User: The target is 16S rRNA (uracil(1498)-N(3))-methyltransferase from Helicobacter pylori: MASKKTHLILSVIEIKSVEKILPFLNQLGVSKLSLFYADFSQRNEKIDSTKLERFQKILIHSCEQCGRSALMELEVFSNTKEVLKAYPKASVLDFKGETLPASVGFEKGVIIGPEGGFSEPERECFKEREIYRIPLDMVLKSESACVFVASIAQI

The starting design is a 66-residue minibinder: MPRRSLRVVVRTRRARNGSGEPFFVVEFMVRDEDGEILYFRLVFAPDEEDAREVEREFRRAARRLR

The two are predicted to dock like this:
Amino acid sequence: MASKKTHLILSVIEIKSVEKILPFLNQLGVSKLSLFYADFSQRNEKIDSTKLERFQKILIHSCEQCGRSALMELEVFSNTKEVLKAYPKASVLDFKGETLPASVGFEKGVIIGPEGGFSEPERECFKEREIYRIPLDMVLKSESACVFVASIAQI
Amino acid sequence: MPRRSLRVVVRTRRARNGSGEPFFVVEFMVRDEDGEILYFRLVFAPDEEDAREVEREFRRAARRLR
């Protein structure tokens, strides 16, 4: 059976949290991780060259499958508008969305917001998109939502 | 408007996996004149031929930004 490709589009959160989930996302078969600064991303969390080199080292060292074309790609955008231009069919995770379907492929990307959610201008830009919620009674941290989506994409 | 000054770097290097096998890392980075990263992409390639193709794509993209 052909493996499903998973593209996660995560708003910048605490950098140590991103570093923590990188090996998990890679092992769960995520094909691409895109990071971006949403309006409510933590402004003191700056991805500079040092952070990018560390992300690279984490991915390289954690993957027993290095040397295969399926290794997770990494991408960084400066803001939400650039993400939307690059991925016009990506869906959005939001608490007002429909229940996330168990068998939905995520190849076109799933946008995950920061802890504070998305701004009203950002929500206006999402109105034409598929909007899903994780079917739990509580709000997951963004890094937990990434692992949840990555896990479900494998089922 | 051709007023902005973008700095674009395309870089390829060899790396090794946990088993010691070589693979390639191809990097694309766009910075503004203040050094802020506007866009970054990192692709891993299993061999030199695939890496050269990715690098070629990145260099084409870099030319379009000028």
């Amino acid at each position: 059976m052909a493996s499903k490709k998973t593209h996660l589009i995560l708003s910048v959160i605490e950098i140590k949290s991103v570093e923590k989930i990188l090996p998990f996302l890679n092992q769960l078969g995520v094909s691409k991780l895109s990071l971006f600064y949403a309006d409510f991303s933590q402004r003191n969390e700056k991805i500079d060259s040092t952070k990018l080199e560390r992300f690279q080292k984490i991915l390289i060292h954690s993957c027993e499958q290095c040397g295969r074309s399926a290794l997770m790609e990494l991408e960084v955008f400066s803001n939400t508008k650039e993400v939307l231009k690059a991925y016009p069919k990506a869906s959005v995770l939001d608490f007002k969305g429909e229940t996330l379907p168990a068998s939905v492929g995520f190849e076109k990307g799933v946008i995950i917001g920061p802890e504070g959610g998305f701004s009203e201008p950002e929500r206006e830009c999402f109105k034409e998109r598929e909007i899903y919620r994780i079917p739990l009674d509580m709000v997951l941290k963004s890094e937990s939502a990434c692992v949840f989506v990555a896990s479900i994409a494998q089922i | 408007m051709p007023r902005r000054s973008l700095r674009v770097v395309v870089r390829t290097r060899r790396a090794r996996n946990g088993s010691g096998e070589p693979f390639f890392v191809v990097e694309f980075m766009v910075r503004d004149e203040d050094g802020e990263i506007l866009y970054f992409r990192l692709v891993f390639a299993p061999d030199e031929e695939d890496a050269r193709e990715v690098e070629r794509e990145f260099r084409r993209a870099a030319r379009r930004l000028r």

How does it sit?

Reply: Its third strand pairs with a target strand, with backbone hydrogen bonds from binder L38, F40 and L42 to target S78, V76 and L74. Side chains also reach the target helix carrying L52, Q56 and I60. All structures and binding effects here are computed estimates, untested by experiment.

User: Binder L42 rests against target Q56 and L74. True or false: L42F would favor binding.

Reply: False; it is predicted to disfavor binding strongly. The ring keeps those contacts and adds target L59, but binder F40 loses target L74, which suggests crowding.

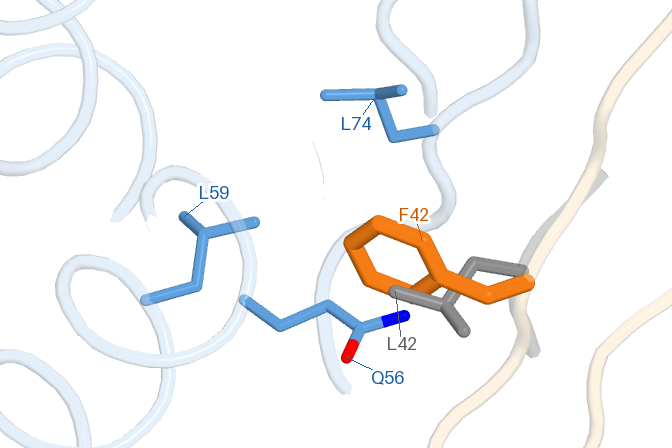
L42F beside target Q56, L59 and L74, with the old side chain gray, the new one orange and target residues blue. These views use one predicted model apiece and draw its polar contacts as dashes; the text counts only contacts that most of the models share.

User: Binder F40 touches target L52, L74 and V76, while binder R41 forms a salt bridge with target E73, near target K32. Does F40K+R41K make a better binder?

Reply: No, a far worse one is predicted, with no reliable binding pose. Putting lysine's charge in a hydrophobic patch is a plausible cause, though neither mutation is isolated.

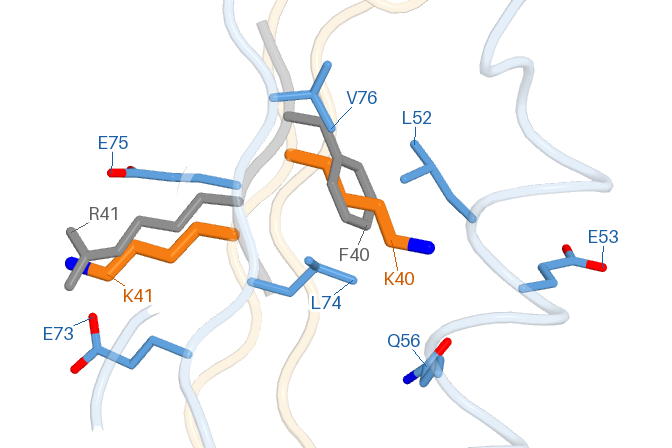
F40K+R41K with target L52, E73, L74 and V76.

User: Binder F23 leans on target I60. Could F23Y weaken the interaction?

Reply: Yes, weakening is expected. Y23 touches target I60 and L71, but binder V43 loses target E73, and binder F44 loses target L59 and I60. Accommodating the hydroxyl may disturb this neighboring packing.

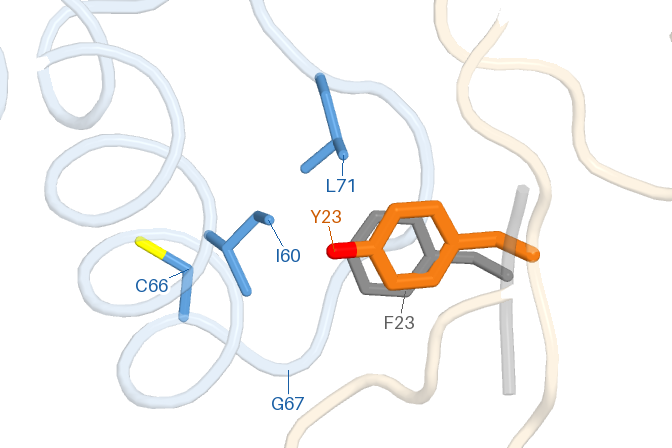
F23Y near target I60 and L71.

User: Binder R13 hydrogen-bonds to target Q56; binder Y39 hydrogen-bonds to target E75 and lies against it and F77. Would dropping R13L+Y39F mean missing a better binder?

Reply: No, drop it; predicted binding declines. L13 only grazes target Q56, and F39 keeps just target F77. Either lost hydrogen bond could matter, despite a new salt bridge from binder R41 to target E75.

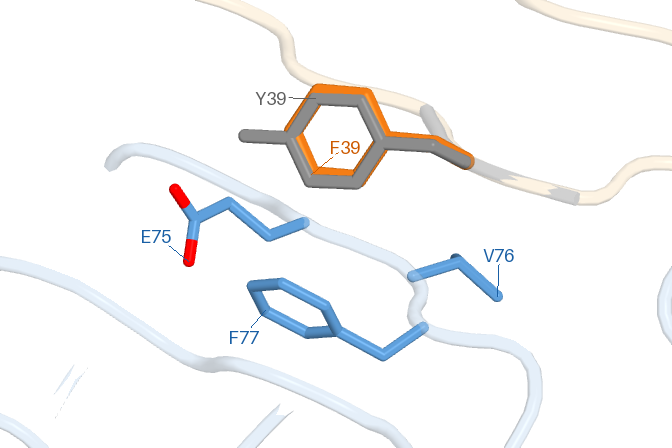
Y39F, from R13L+Y39F, with target E75, V76 and F77.

User: R13W+R41E replaces the arginines that engage target Q56 and E73. Does it strengthen or weaken the complex?

Reply: It greatly weakens the modeled complex, leaving no dependable pose. E41 may be repelled by target E73 and E75, although the bulky tryptophan could also contribute.

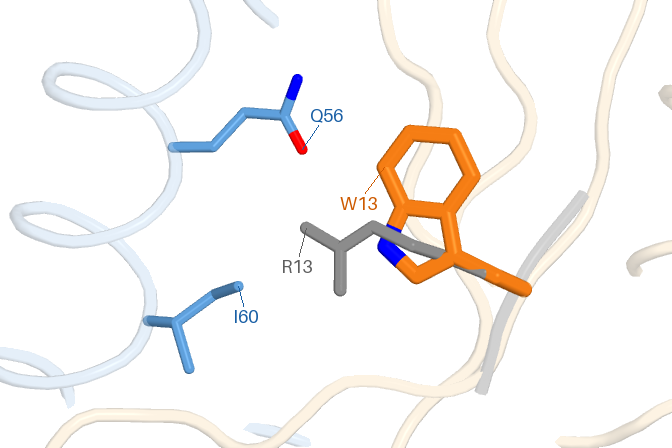
R13W laid onto the earlier design's pose, near target Q56 and I60.

User: Is Y39F alone, removing the hydroxyl that bonds to target E75, expected to increase affinity?

Reply: No; a decrease is expected. F39 retains target F77 but loses E75, which binder R41 now touches. With this mutation isolated, the hydroxyl's bond to the carboxylate appears useful.

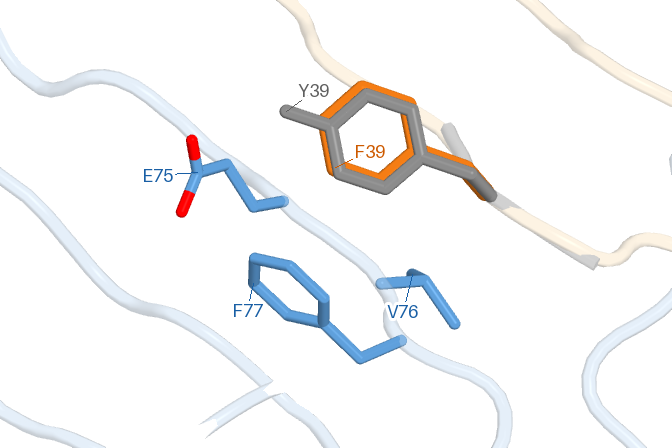
Y39F beside target E75, V76 and F77.

User: Binder I37 contacts target D48, and binder F40 covers target L52, L74 and V76. True or false: I37T+F40L would favor binding.

Reply: False; predicted binding falls sharply. The binder shifts, with T37 just brushing target S78 and the L40 side chain meeting target D48, S49 and L52. New polar contacts form, but the original ones to target K46, S49 and Q56 break. Losing the ring may unseat the strand, though threonine's share is unknown.

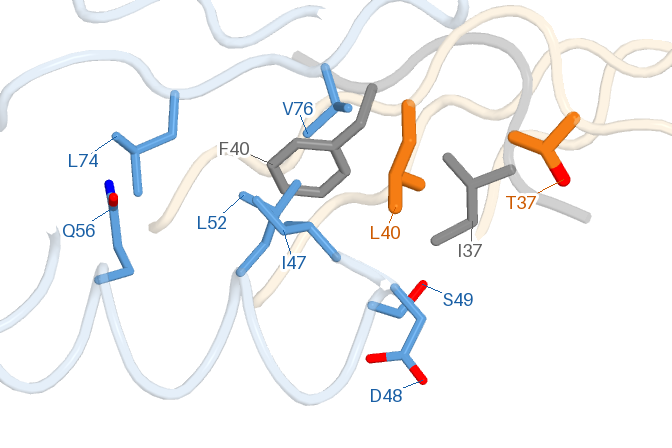
I37T+F40L with target D48, S49, L52, L74 and V76.

User: Binder L38 bonds to target S78 through its backbone. Does L38W make a better binder?

Reply: No, a worse one, by prediction. The backbone bond persists and binder R41 gains contact with target E75, so the contacts don't explain the decline.

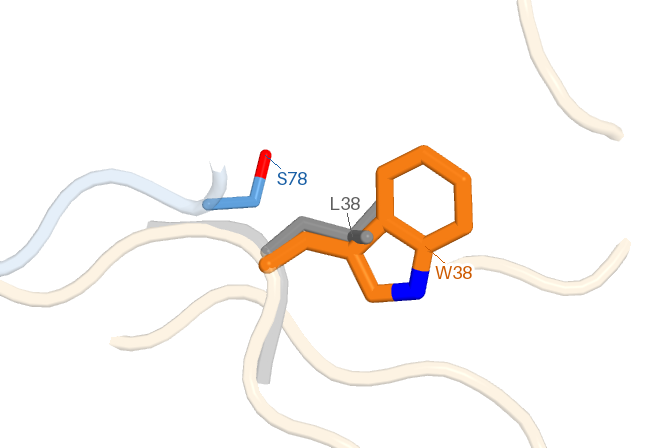
L38W beside target S78.

User: Binder S19 sits in a loop without a consistent target contact. Could S19Y weaken the interaction?

Reply: Yes, that is the prediction. Y19 reaches target G67 and other contacts appear, but binder L38 loses its backbone bond to target S78, and binder F44 loses target I60. Gains at the loop may come at the strand's expense.

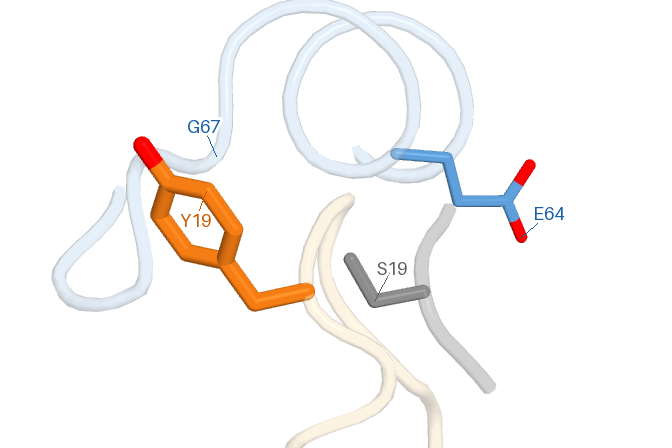
S19Y near target E64 and G67.

User: Binder V43 lies against target E73. I'm tempted to drop the V43D candidate. Would I miss a better binder?

Reply: No; computed binding declines. D43 still touches target E73, bringing two negative charges together. Repulsion may explain why binder F23 and F44 both lose target I60.

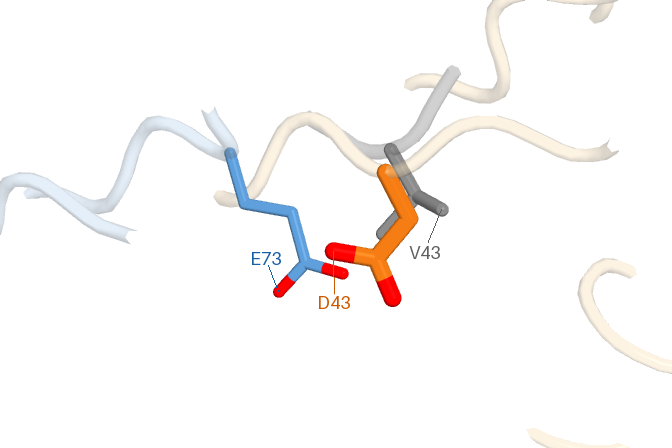
V43D beside target E73.

User: Binder F23 contacts target I60, and binder E36 forms a salt bridge with target K46. Does F23I+E36R strengthen or weaken the complex?

Reply: Neither appreciably, as modeled. I23 moves to target L71, R36 has no lasting partner, and binder N17 meets target C63. The salt bridge may be dispensable, or its loss offset. The starting design remains the best design so far.

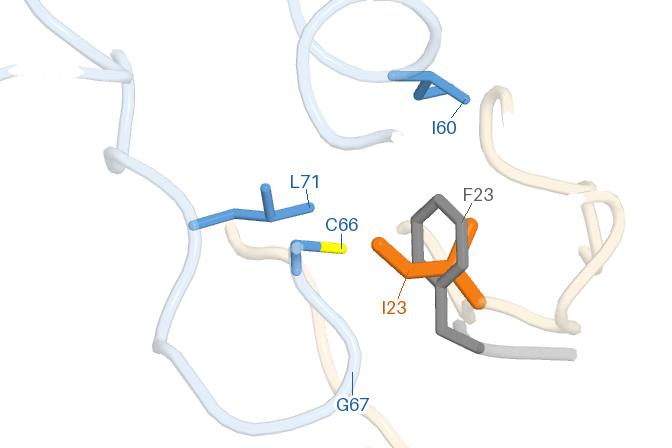
F23I near target I60 and L71.

User: Binder F44, in the third strand, touches target L59, I60 and L71. Is F44P expected to increase affinity?

Reply: Yes, an increase is expected, and F44P is carried forward. P44 nestles against target A70, L71 and E73. Binder A15 takes over target I60 from binder F23, while binder R11 and R13 form salt bridges with target E53. The compact proline may let the first strand settle against the target helix.

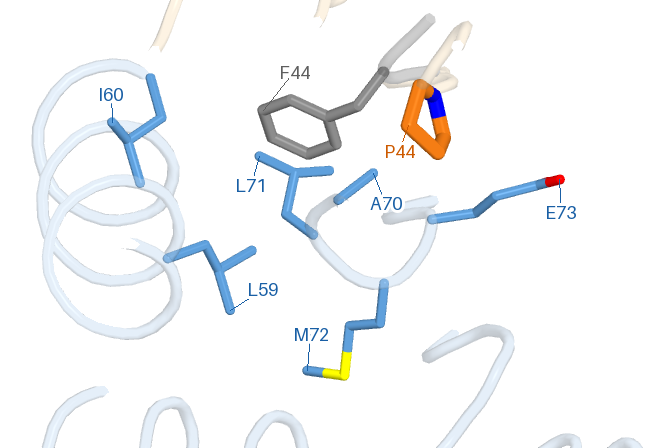
F44P among target L59, I60, A70, L71 and E73.

User: In that design, binder R16 skims target I60 and E64, and binder L42 contacts target Q56, L71 and L74. True or false: adding R16I+L42I would favor binding.

Reply: False; a large decline is predicted. I16 only skims target I60, and I42 loses target L71. Binder R13 and G18 also lose their links to target E53 and C63. Isoleucine's branching near the backbone may fit poorly at 42, but R16I could share the blame.

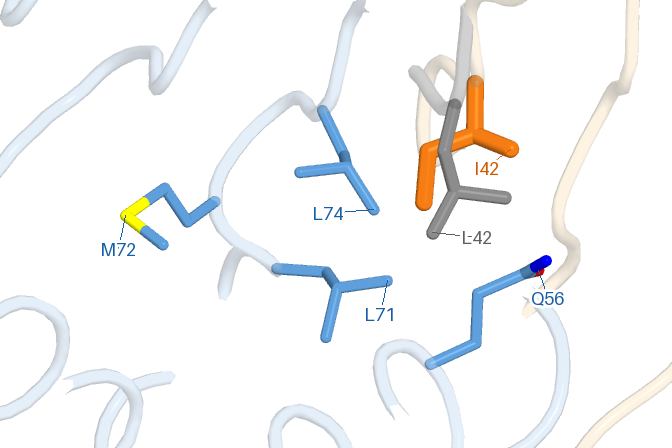
L42I with target Q56, L71 and L74.

User: Binder F40 still covers target L52, L74 and V76; binder R41 pairs with target E73, touching target E75 and lying near target K32. Does F40Y+R41N improve on the F44P design?

Reply: Yes, it is predicted to bind better, and both mutations are kept. Y40 preserves the ring's contacts, while N41 hydrogen-bonds to target E73 and the backbone of target L74. A neutral amide may retain polar bonding while easing repulsion from target K32, though neither mutation can be credited alone.

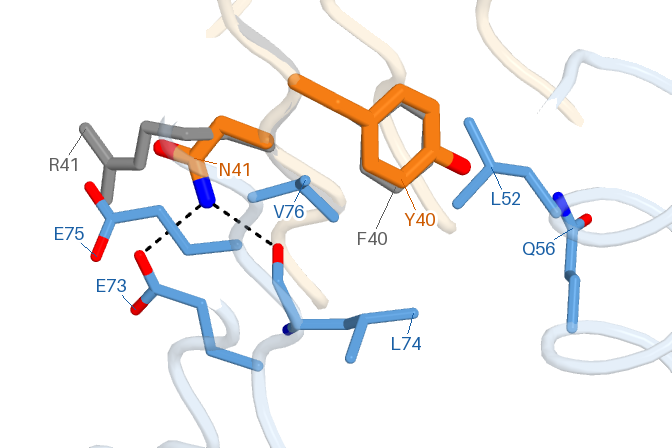
F40Y+R41N with target L52, E73, L74 and V76.

User: Binder R66, at the chain's end, has no regular target partner. Could R66Q weaken the best design so far?

Reply: Unlikely; predicted binding stays similar. Q66 has no steady contact either, which probably explains it. The mutation is not retained.

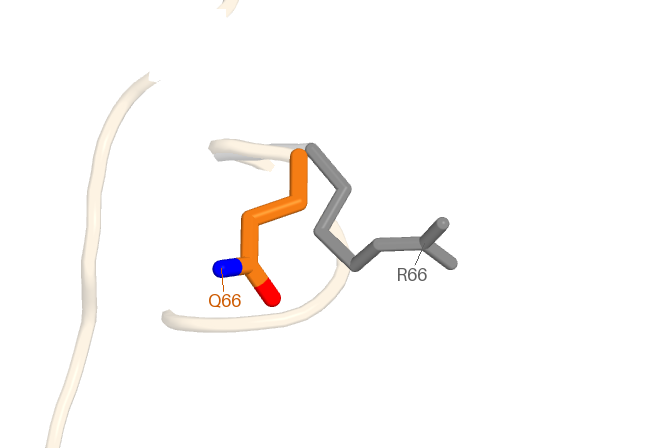
R66Q, with no target residue close enough to draw.

User: Binder R31 hydrogen-bonds to target S49; binder L42 touches target Q56 and L71 and pairs backbones with target L74. Would skipping R31E+L42Y mean missing a better binder?

Reply: No, skip it; modeled binding drops steeply. E31 loses target S49. Y42 lies along target L71 through L74, bonding to the backbone of target M72 instead of L74. The large ring may distort strand pairing, although losing the S49 bond could also count.

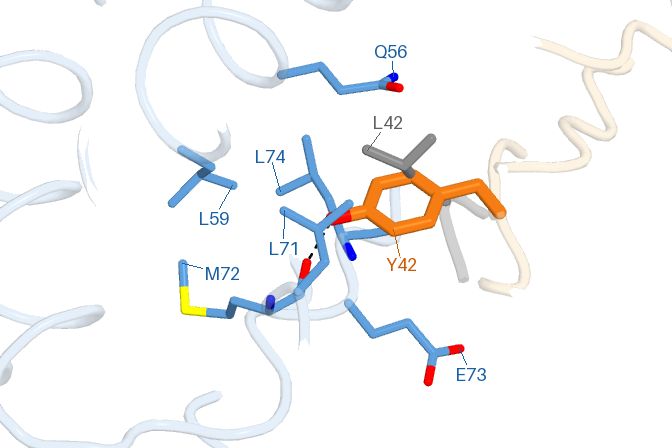
L42Y with target Q56, L71, M72 and L74.

User: Which design is best overall?

Reply: The one carrying F40Y+R41N+F44P, predicted to bind far better than the start: MPRRSLRVVVRTRRARNGSGEPFFVVEFMVRDEDGEILYYNLVPAPDEEDAREVEREFRRAARRLR

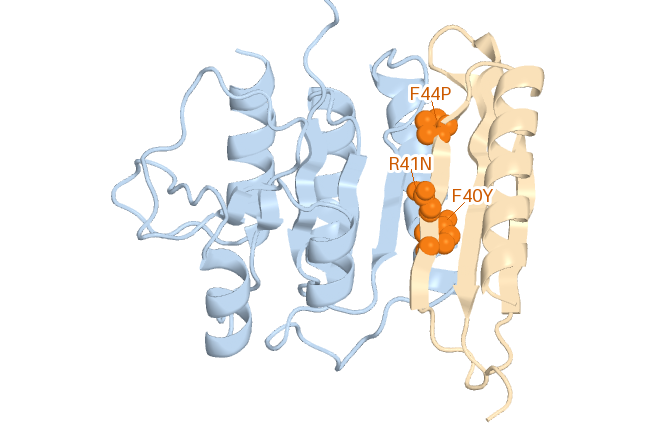
The final complex, target pale blue and binder pale orange, with the side chains changed by F40Y+R41N+F44P as orange spheres.

User: What does this target want from a binder?

Reply: The predictions favor a strand whose backbone, at binder positions 38, 40 and 42, pairs with target S78, V76 and L74. Along it, they favor tyrosine at 39 to bond with target E75, an aromatic ring at 40 over target L52, L74 and V76, and leucine at 42. Neutral, polar N41 does well together with Y40, and compact P44 suits the surface around target L71.

They argue against an acid at binder 43, facing target E73, and against L38W, S19Y and F23Y. Phenylalanine at 42 fares badly too. With less certainty, because these come in paired mutations, they also disfavor isoleucine or tyrosine at 42, lysine or leucine at 40, and an acid at 41.